# Reading a nanobody interface on a nucleotidyltransferase-domain protein

A phenylalanine on a loop is the landmark of this site: an aromatic ring flanked by a proline and lysines, with a second loop nearby carrying an aspartate, a proline and several backbone groups open to hydrogen bonding. The target is the polymerase beta nucleotidyltransferase domain-containing protein from unclassified Bdellovibrionales. The binder is a nanobody, a single antibody domain that reaches its target mainly through three loops, CDR1 to CDR3.

The structures and the binding outcomes described here were all computed, and none has been confirmed by experiment.

Target sequence: MKTIYLNDAQKKIVLEILTRHFPNQKYFIFGSRATGKKLKPFSDLDIAIQSTTRLNDPSLAKASEDFSASDLPFKVDLVDLDSISPEFISNIKSDLILLTETTPTNPSR

Starting nanobody: QVQLQESGGGLVQAGGSLRLSCAASGNISSLRALGWYRQAPGKEREFVAAITKLGTPQYADSVKGRFTISRDNAKNTVYLQMNSLKPEDTAVYYCASGSEEYWGQGTQVTVSS

Residues are numbered sequentially along each chain, not by an antibody scheme. The landmark ring is target Phe42. In the starting model, binder Ala33, Ala50 and Gln58 packed against it, while Phe47 lay on target Pro41. On the second loop, binder Thr52, Leu54 and Thr56 gathered around target Asp71, and Arg32 reached along the backbone from Phe67 to Phe74.

## 1. R32L

The first variant changed Arg32 in CDR1. Its side chain hydrogen-bonded to the backbone of target Phe67, Ser68, Ser70, Leu72 and Phe74, and packed against Ser68, Pro73 and Phe74.

It would seem that R32L left predicted affinity for the target about where it was, and the starting design remained the running best. Leu32 kept only the packing against Pro73 and Phe74, as expected of a side chain with no polar group. Elsewhere, binder Lys53 gained a hydrogen bond to the backbone of Ser68. The contacts do not settle why losing so many hydrogen bonds cost so little.

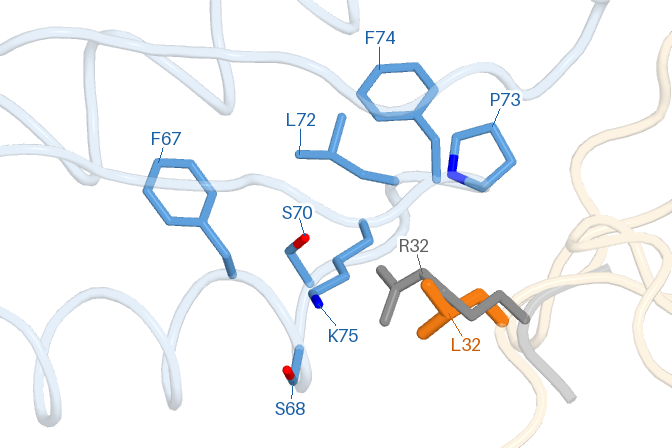
Close-up of R32L, with the old side chain in gray, the new one in orange and target residues Phe67, Ser68, Ser70, Leu72, Pro73, Phe74 and Lys75 in blue. These views use one predicted model apiece and draw its polar contacts as dashes; some don't hold up in repeat predictions, and the text doesn't count them.

## 2. G98S

This substitution was in CDR3, where Gly98 made only slight contact with target Phe42.

In summary, the predicted direction of binding with G98S was upward, and the variant became the running best. Ser98 packed against Phe42 and hydrogen-bonded to the backbone of Pro73. Binder Phe47 also came to rest on Phe42, whereas Arg32 gave up its hydrogen bonds to Phe67 and Ser68 and its packing on Ser68. The likely benefit is that serine supplied a small polar side chain where glycine had none.

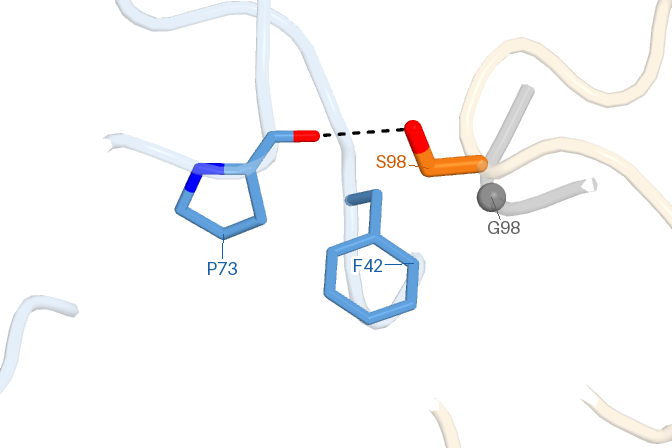
Close-up of G98S, with target residues Phe42 and Pro73 drawn.

## 3. K53R

With Ser98 in place, the next variant altered Lys53 in CDR2, which only grazed target Ser68 and Asp71.

K53R in the binder was likely on par with the running best, so it was not carried forward. Arg53 hydrogen-bonded to the backbone of Ser68 and Ser70, but neighboring Thr52 lost its packing against Pro73. Both side chains are positively charged, and the new hydrogen bonds may simply have been offset by the contact lost next door.

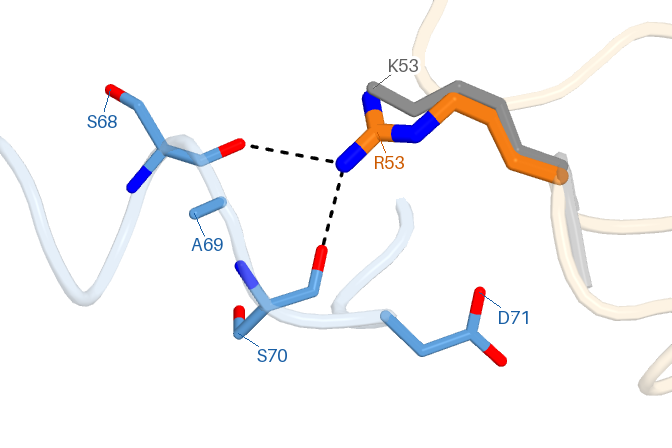
Close-up of K53R, with target residues Ser68, Ala69, Ser70 and Asp71 drawn.

## 4. L34I with E100D

Two substitutions were made together. Leu34 in CDR1 had no steady contact with the target; Glu100 in CDR3 formed a salt bridge with target Lys40.

It would seem that L34I and E100D together left predicted affinity for the target higher, and both were carried forward. Ile34 now brushed Phe42, while Asp100 exchanged the salt bridge for packing against Pro41. The nanobody also shifted on the target: Arg32 gained hydrogen bonds to the backbone of Ser68, Ser70 and Leu72, Phe47 left Pro41 and Phe42, and Gln58 left Phe42. Aspartate is shorter than glutamate, which may have helped the loop resettle, but the pair was not separated and neither change can claim the gain.

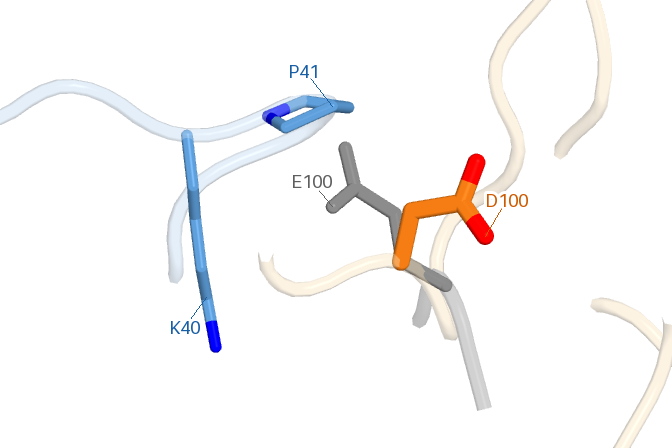
Close-up of E100D, with target residues Lys40 and Pro41 drawn.

## 5. T52N

Thr52, in CDR2, hydrogen-bonded to target Asp71 and packed against it. This variant replaced it with asparagine.

In summary, the predicted direction of binding with T52N was steeply downward, and the running best stood. Asn52 merely skimmed Ser70 and Asp71. Binder Thr56 gained packing on Asp71 and Gln58 on Pro73, but Arg32 lost its hydrogen bonds to Ser68 and Ser70, and Leu54 its packing on Asp71. Asparagine is polar and uncharged, as threonine is, so polarity alone was probably not enough to hold Asp71.

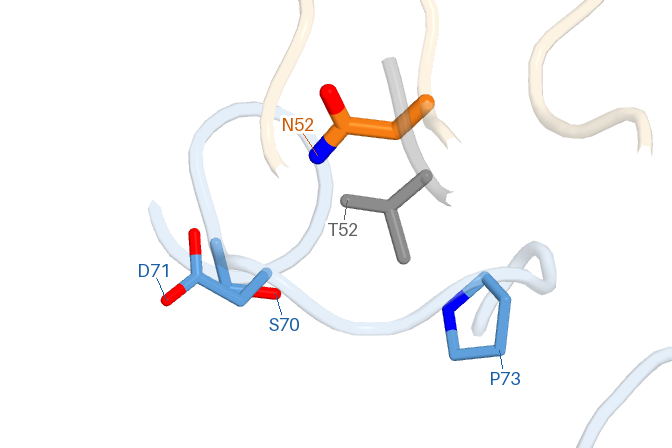
Close-up of T52N, with target residues Ser70, Asp71 and Pro73 drawn.

## 6. R32K

This variant returned to Arg32, which in the running best hydrogen-bonded to the backbone of target Phe67, Ser68, Ser70, Leu72 and Phe74 and packed on Pro73 and Phe74.

R32K in the binder was likely a far poorer binder than the running best and was set aside. Yet Lys32 kept all the packing and every hydrogen bond except the one to Phe74. Lysine retains the positive charge but has fewer hydrogen-bonding groups than arginine. That can be only part of the answer, since leucine, which has none, had ranked level in the starting design.

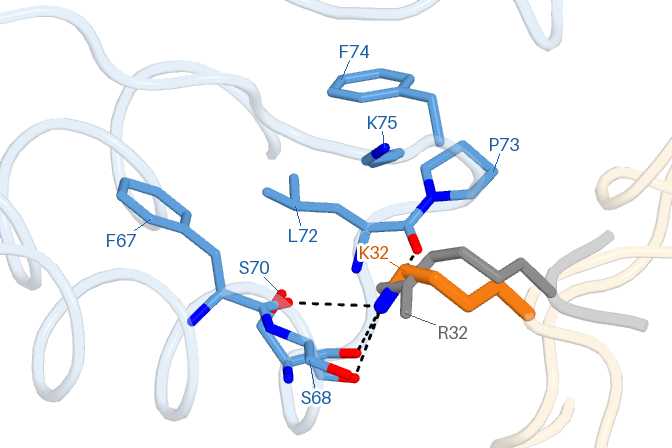
Close-up of R32K, with target residues Phe67, Ser68, Ser70, Leu72, Pro73, Phe74 and Lys75 drawn.

## 7. E101W

Glu101, in CDR3, lay close to target Lys40 but made little contact with it. Here it became tryptophan.

It would seem that E101W left predicted affinity for the target about where it was, and glutamate stayed. Trp101 packed against Lys40, as a large aromatic side chain can. The added contact may have been balanced by the loss of a negative charge beside a positively charged lysine.

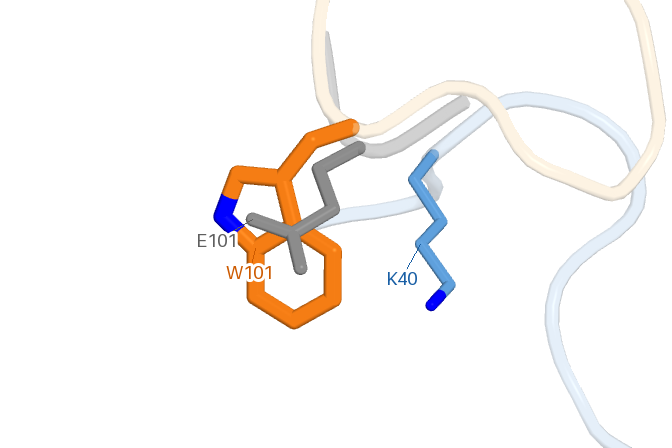
Close-up of E101W, with target residue Lys40 drawn.

## 8. T52K

Position 52 was revisited, with Thr52 still hydrogen-bonded to target Asp71 and packed against it. The substitution this time was lysine.

In summary, the predicted direction of binding with T52K was upward, and Lys52 joined the running best. It formed a salt bridge with Asp71 and packed against both Asp71 and Pro73. The probable reason is charge: a positive side chain suits an aspartate better than a neutral one does.

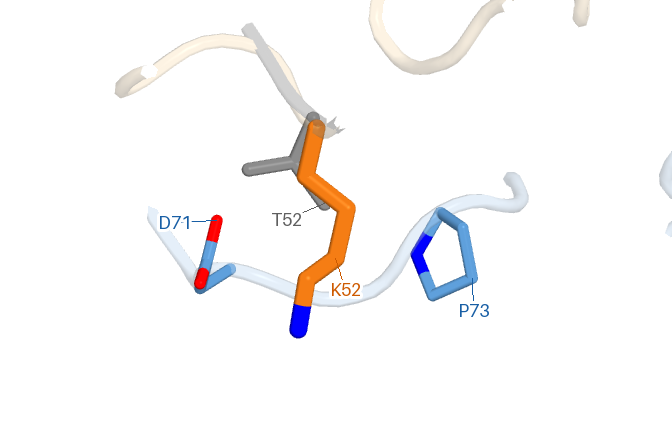
Close-up of T52K, with target residues Asp71 and Pro73 drawn.

## 9. K53R with E101D

Again two substitutions came together. Lys53 now hydrogen-bonded to the backbone of target Ser68, and Glu101 skirted Leu39, Lys40 and Pro41.

K53R with E101D in the binder was likely a far poorer binder than the running best, and neither was kept. Arg53 had no steady contact, although Asp101 formed a salt bridge with Lys40. Arg32 gained packing on Lys75, Glu46 on Ser108, and Lys52 a hydrogen bond to the backbone of Asp71. Against that, Arg32 lost its hydrogen bond to Ser68, Phe47 its packing on Arg109, and Thr56 its hydrogen bond to Asp71. The losses may have outweighed the new charge pair, but this variant alone cannot apportion blame.

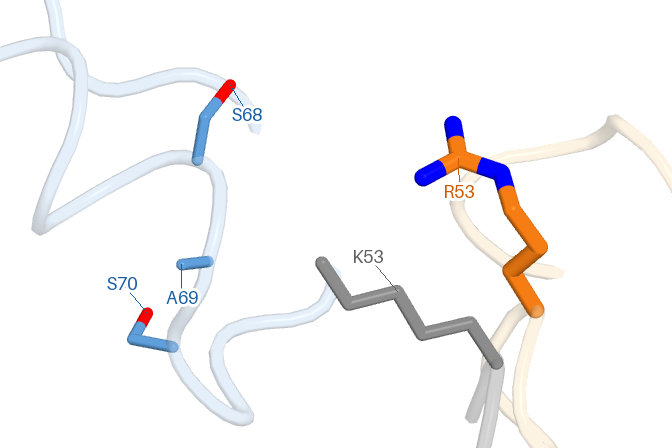
Close-up of K53R, with target residues Ser68, Ala69 and Ser70 drawn.

## 10. Q58K with D100E

Gln58 in CDR2 hydrogen-bonded to target Gln10, and Asp100 in CDR3 packed on Pro41. This variant changed both, restoring the original glutamate at position 100.

It would seem that Q58K and D100E together left predicted affinity for the target much lower, so the running best was unchanged. The model did not place the variant reliably, leaving no new contacts to interpret. Q58K introduced a positive charge and D100E a longer acidic side chain; which of them did the harm is unresolved.

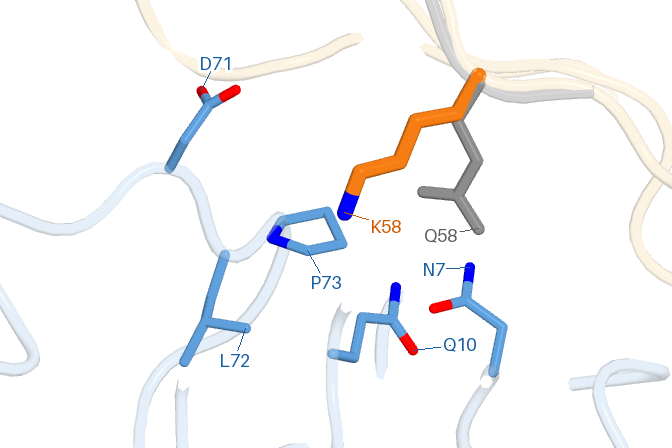
Close-up of Q58K, the variant laid onto the earlier design's pose, with target residues Asn7, Gln10, Asp71, Leu72 and Pro73 drawn.

## 11. K52R

Lys52 held its salt bridge with target Asp71 and packed on Asp71 and Pro73. Arginine, also positively charged, took its place.

In summary, the predicted direction of binding with K52R was steeply downward, and lysine remained. Arg52 kept the packing and hydrogen-bonded to the backbone of Ser70, but the salt bridge was gone. Arg32 gained packing on Lys75, Tyr37 on Arg109, and Gln58 a hydrogen bond to the backbone of Asp71. Glu44 lost its salt bridge with Arg109, and Arg32 and Lys53 both lost hydrogen bonds to Ser68. Positive charge by itself was apparently insufficient; it also had to pair with Asp71.

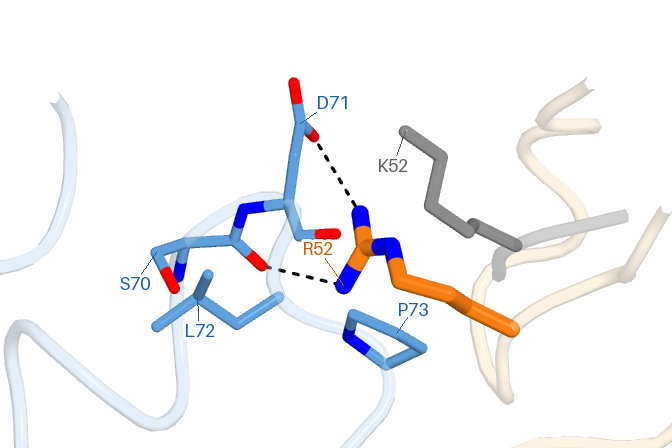
Close-up of K52R, with target residues Ser70, Asp71, Leu72 and Pro73 drawn.

## 12. E101D

This variant tested one half of an earlier pair on its own. Glu101 lay near target Leu39, Lys40 and Pro41 without firm contact.

E101D in the binder was likely a far poorer binder than the running best and was dropped. Asp101 again formed a salt bridge with Lys40, and Arg32 again packed on Lys75. However, Arg32 and Lys53 lost their hydrogen bonds to Ser68, and Phe47 its packing on Arg109. The shorter acid perhaps gained its charge pair at the expense of contacts elsewhere. E101D was thus enough to produce a large predicted drop without K53R, whose own share remains unknown.

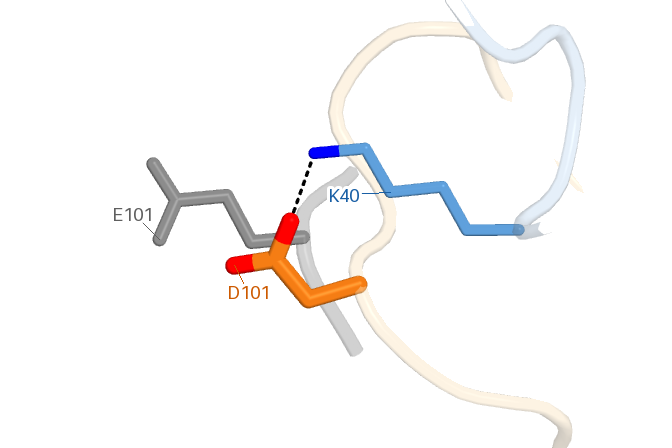
Close-up of E101D, with target residue Lys40 drawn.

## 13. S98D

Ser98, in CDR3, by now made only light contact with target Phe42 and Pro73. It was replaced with aspartate.

It would seem that S98D left predicted affinity for the target much lower, and serine was retained. No reliable placement emerged, so there were no new contacts to compare. The substitution added a negative charge and some bulk, but the model does not show which, if either, mattered.

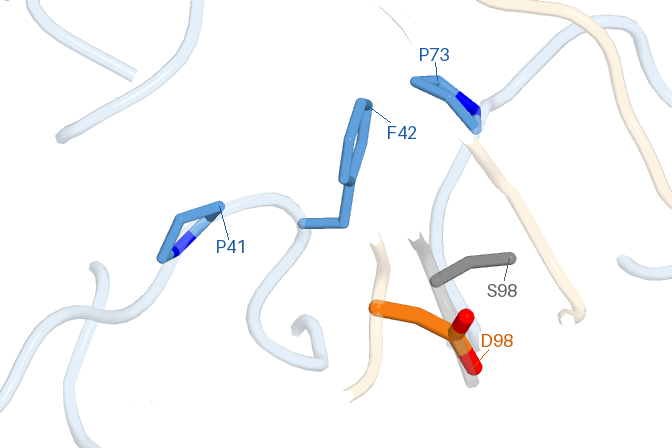
Close-up of S98D, with target residues Pro41, Phe42 and Pro73 drawn.

## 14. L31I

Leu31, in CDR1, had no steady contact with the target. The substitution was isoleucine, a nonpolar side chain of the same size.

In summary, the predicted direction of binding with L31I was steeply downward, and the running best held. Ile31 made no steady contact either. The changes lay elsewhere: Arg32 and Lys53 lost hydrogen bonds to the backbone of Ser68, and Phe47 lost a backbone-to-backbone hydrogen bond with Ser108. Why so mild a substitution should have done this is not explained by the contacts.

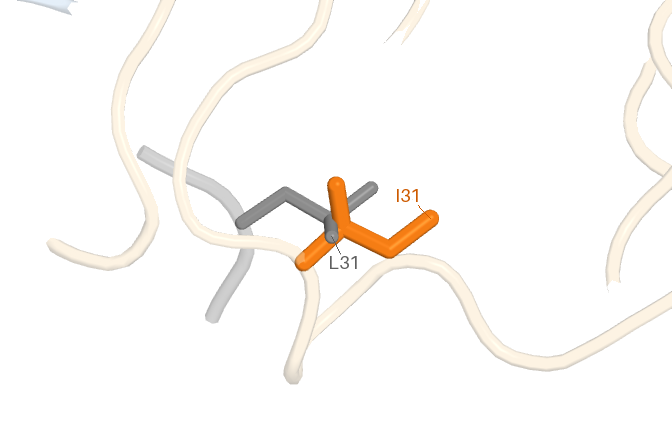
Close-up of L31I, with no target residue close enough to be drawn.

## 15. A50F

Ala50, in CDR2, packed against target Phe42. Phenylalanine was tried in its place.

A50F in the binder was likely a far poorer binder than the running best, and alanine stayed. The variant could not be placed with confidence, so any new contacts are unknown. Size is the likeliest problem: phenylalanine is much bulkier than alanine and may not have fitted the space beside Phe42.

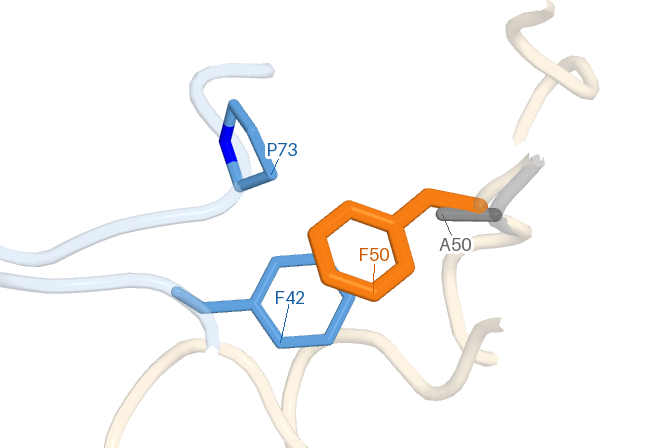
Close-up of A50F, the variant laid onto the earlier design's pose, with target residues Phe42 and Pro73 drawn.

## 16. R32N

Arg32 was changed once more. In the running best it hydrogen-bonded to the backbone of target Ser68 and Leu72 and packed on Ser68, Leu72, Pro73 and Phe74.

It would seem that R32N left predicted affinity for the target much lower, and arginine was kept. Again the model gave no dependable placement. Asparagine is polar, but it is shorter than arginine and uncharged, so it probably could not span the same stretch of the loop.

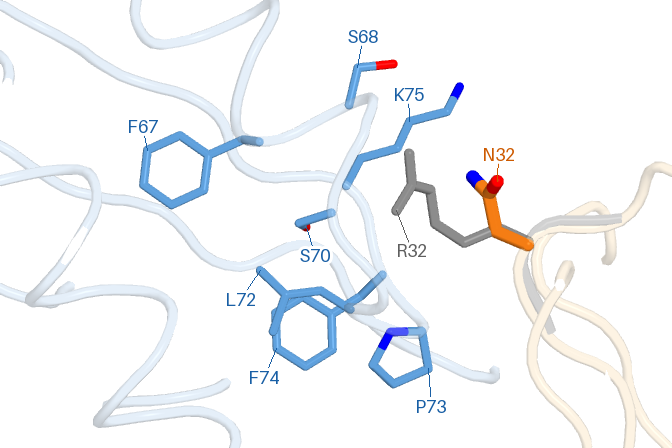
Close-up of R32N, the variant laid onto the earlier design's pose, with target residues Phe67, Ser68, Ser70, Leu72, Pro73, Phe74 and Lys75 drawn.

## 17. Q58E with S98D

S98D returned, now accompanied by Q58E. Gln58 hydrogen-bonded to target Gln10, and Ser98 lightly touched Phe42 and Pro73.

In summary, the predicted direction of binding with Q58E and S98D together was neither up nor down, and the running best stayed as it was. Glu58 hydrogen-bonded to Asn7 and Gln10. Asp98 packed on Phe42 and made a hydrogen bond to Lys40 through its own backbone. Arg32 gained packing on Lys75 and Phe47 on Phe42, while Arg32 lost its hydrogen bond to Ser68. Since S98D alone had ranked far worse, Q58E may have compensated for it, perhaps through the added hydrogen bond to Asn7; Q58E was not tested alone.

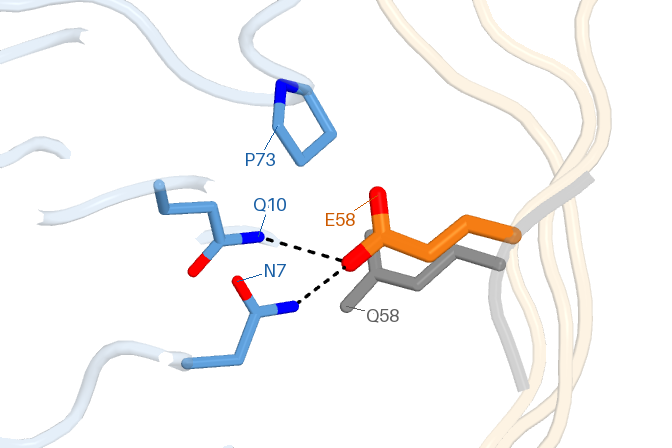
Close-up of Q58E, with target residues Asn7, Gln10 and Pro73 drawn.

## 18. K52Y

Lys52, paired with target Asp71 and packed on Asp71 and Pro73, was replaced with tyrosine.

K52Y in the binder was likely a far poorer binder than the running best and was not adopted. Tyr52 still packed on Asp71 and Pro73 and added a hydrogen bond to Gln10, but the salt bridge disappeared, as did Arg32's hydrogen bond to Ser68. A neutral aromatic side chain probably could not make up for the lost charge pairing.

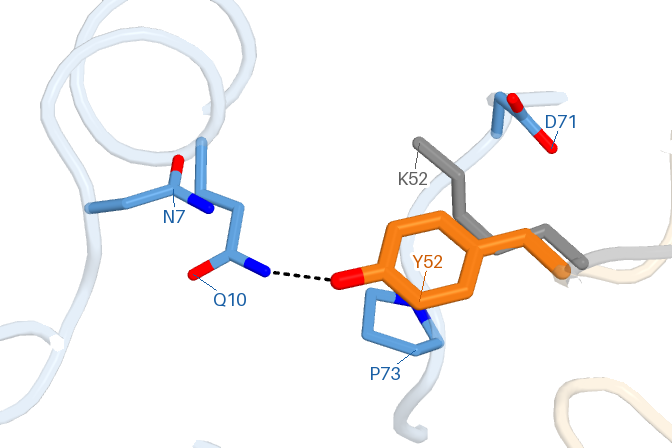
Close-up of K52Y, with target residues Asn7, Gln10, Asp71 and Pro73 drawn.

## The final design

The overall best was the variant that introduced Lys52. It carried four substitutions relative to the start, L34I, T52K, G98S and E100D, and was predicted to bind far better than the starting design. Confidence in its modelled interface was moderate.

Final nanobody: QVQLQESGGGLVQAGGSLRLSCAASGNISSLRAIGWYRQAPGKEREFVAAIKKLGTPQYADSVKGRFTISRDNAKNTVYLQMNSLKPEDTAVYYCASSSDEYWGQGTQVTVSS

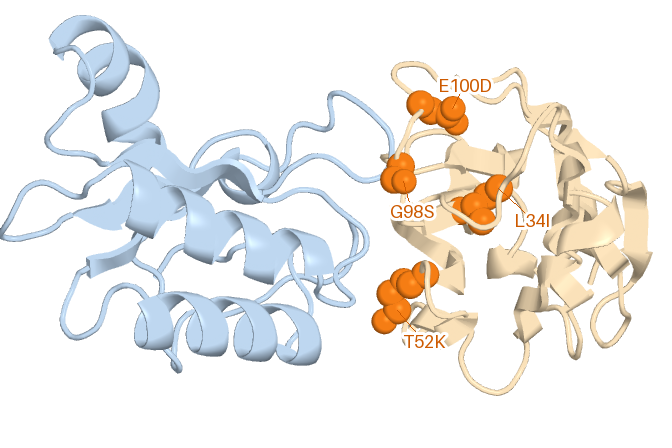
The whole final complex, with the target in pale blue, the binder in pale orange and the side chains that differ from the start shown as orange spheres.

## What this target wants from a binder

The predictions favor a lysine at binder position 52, facing target Asp71. Threonine was workable, but asparagine, arginine and tyrosine all ranked far worse than the running best of their time. The side chain should be positively charged and actually paired with the aspartate.

At position 32, they favor arginine, which serves the backbone of the Ser68 to Phe74 loop and packs on Pro73 and Phe74. Lysine and asparagine were strongly disfavored. Leucine ranked level in the starting design, so arginine's advantage may depend on the rest of the interface.

Around Phe42, small side chains look best: alanine at position 50 rather than phenylalanine, and serine at 98 rather than glycine. Aspartate at 98 was disfavored alone but tolerated alongside glutamate at 58. Position 58 appears to want a polar side chain that can reach Gln10; lysine there was tested only with D100E, and that pair did badly.

Near Lys40 and Pro41, the predictions favor glutamate at 101 and warn against aspartate, even though aspartate formed a salt bridge. Tryptophan ranked level there before Lys52 was introduced. Aspartate at 100 arrived with isoleucine at 34, so their benefit belongs to the pair.

Finally, positions with little or no direct contact still deserve caution. Leucine at 31 was strongly preferred to isoleucine for reasons the contacts do not reveal. Arginine at 53 brought no predicted gain over lysine. A new contact is worth having, on these predictions, only if the rest of the interface survives it.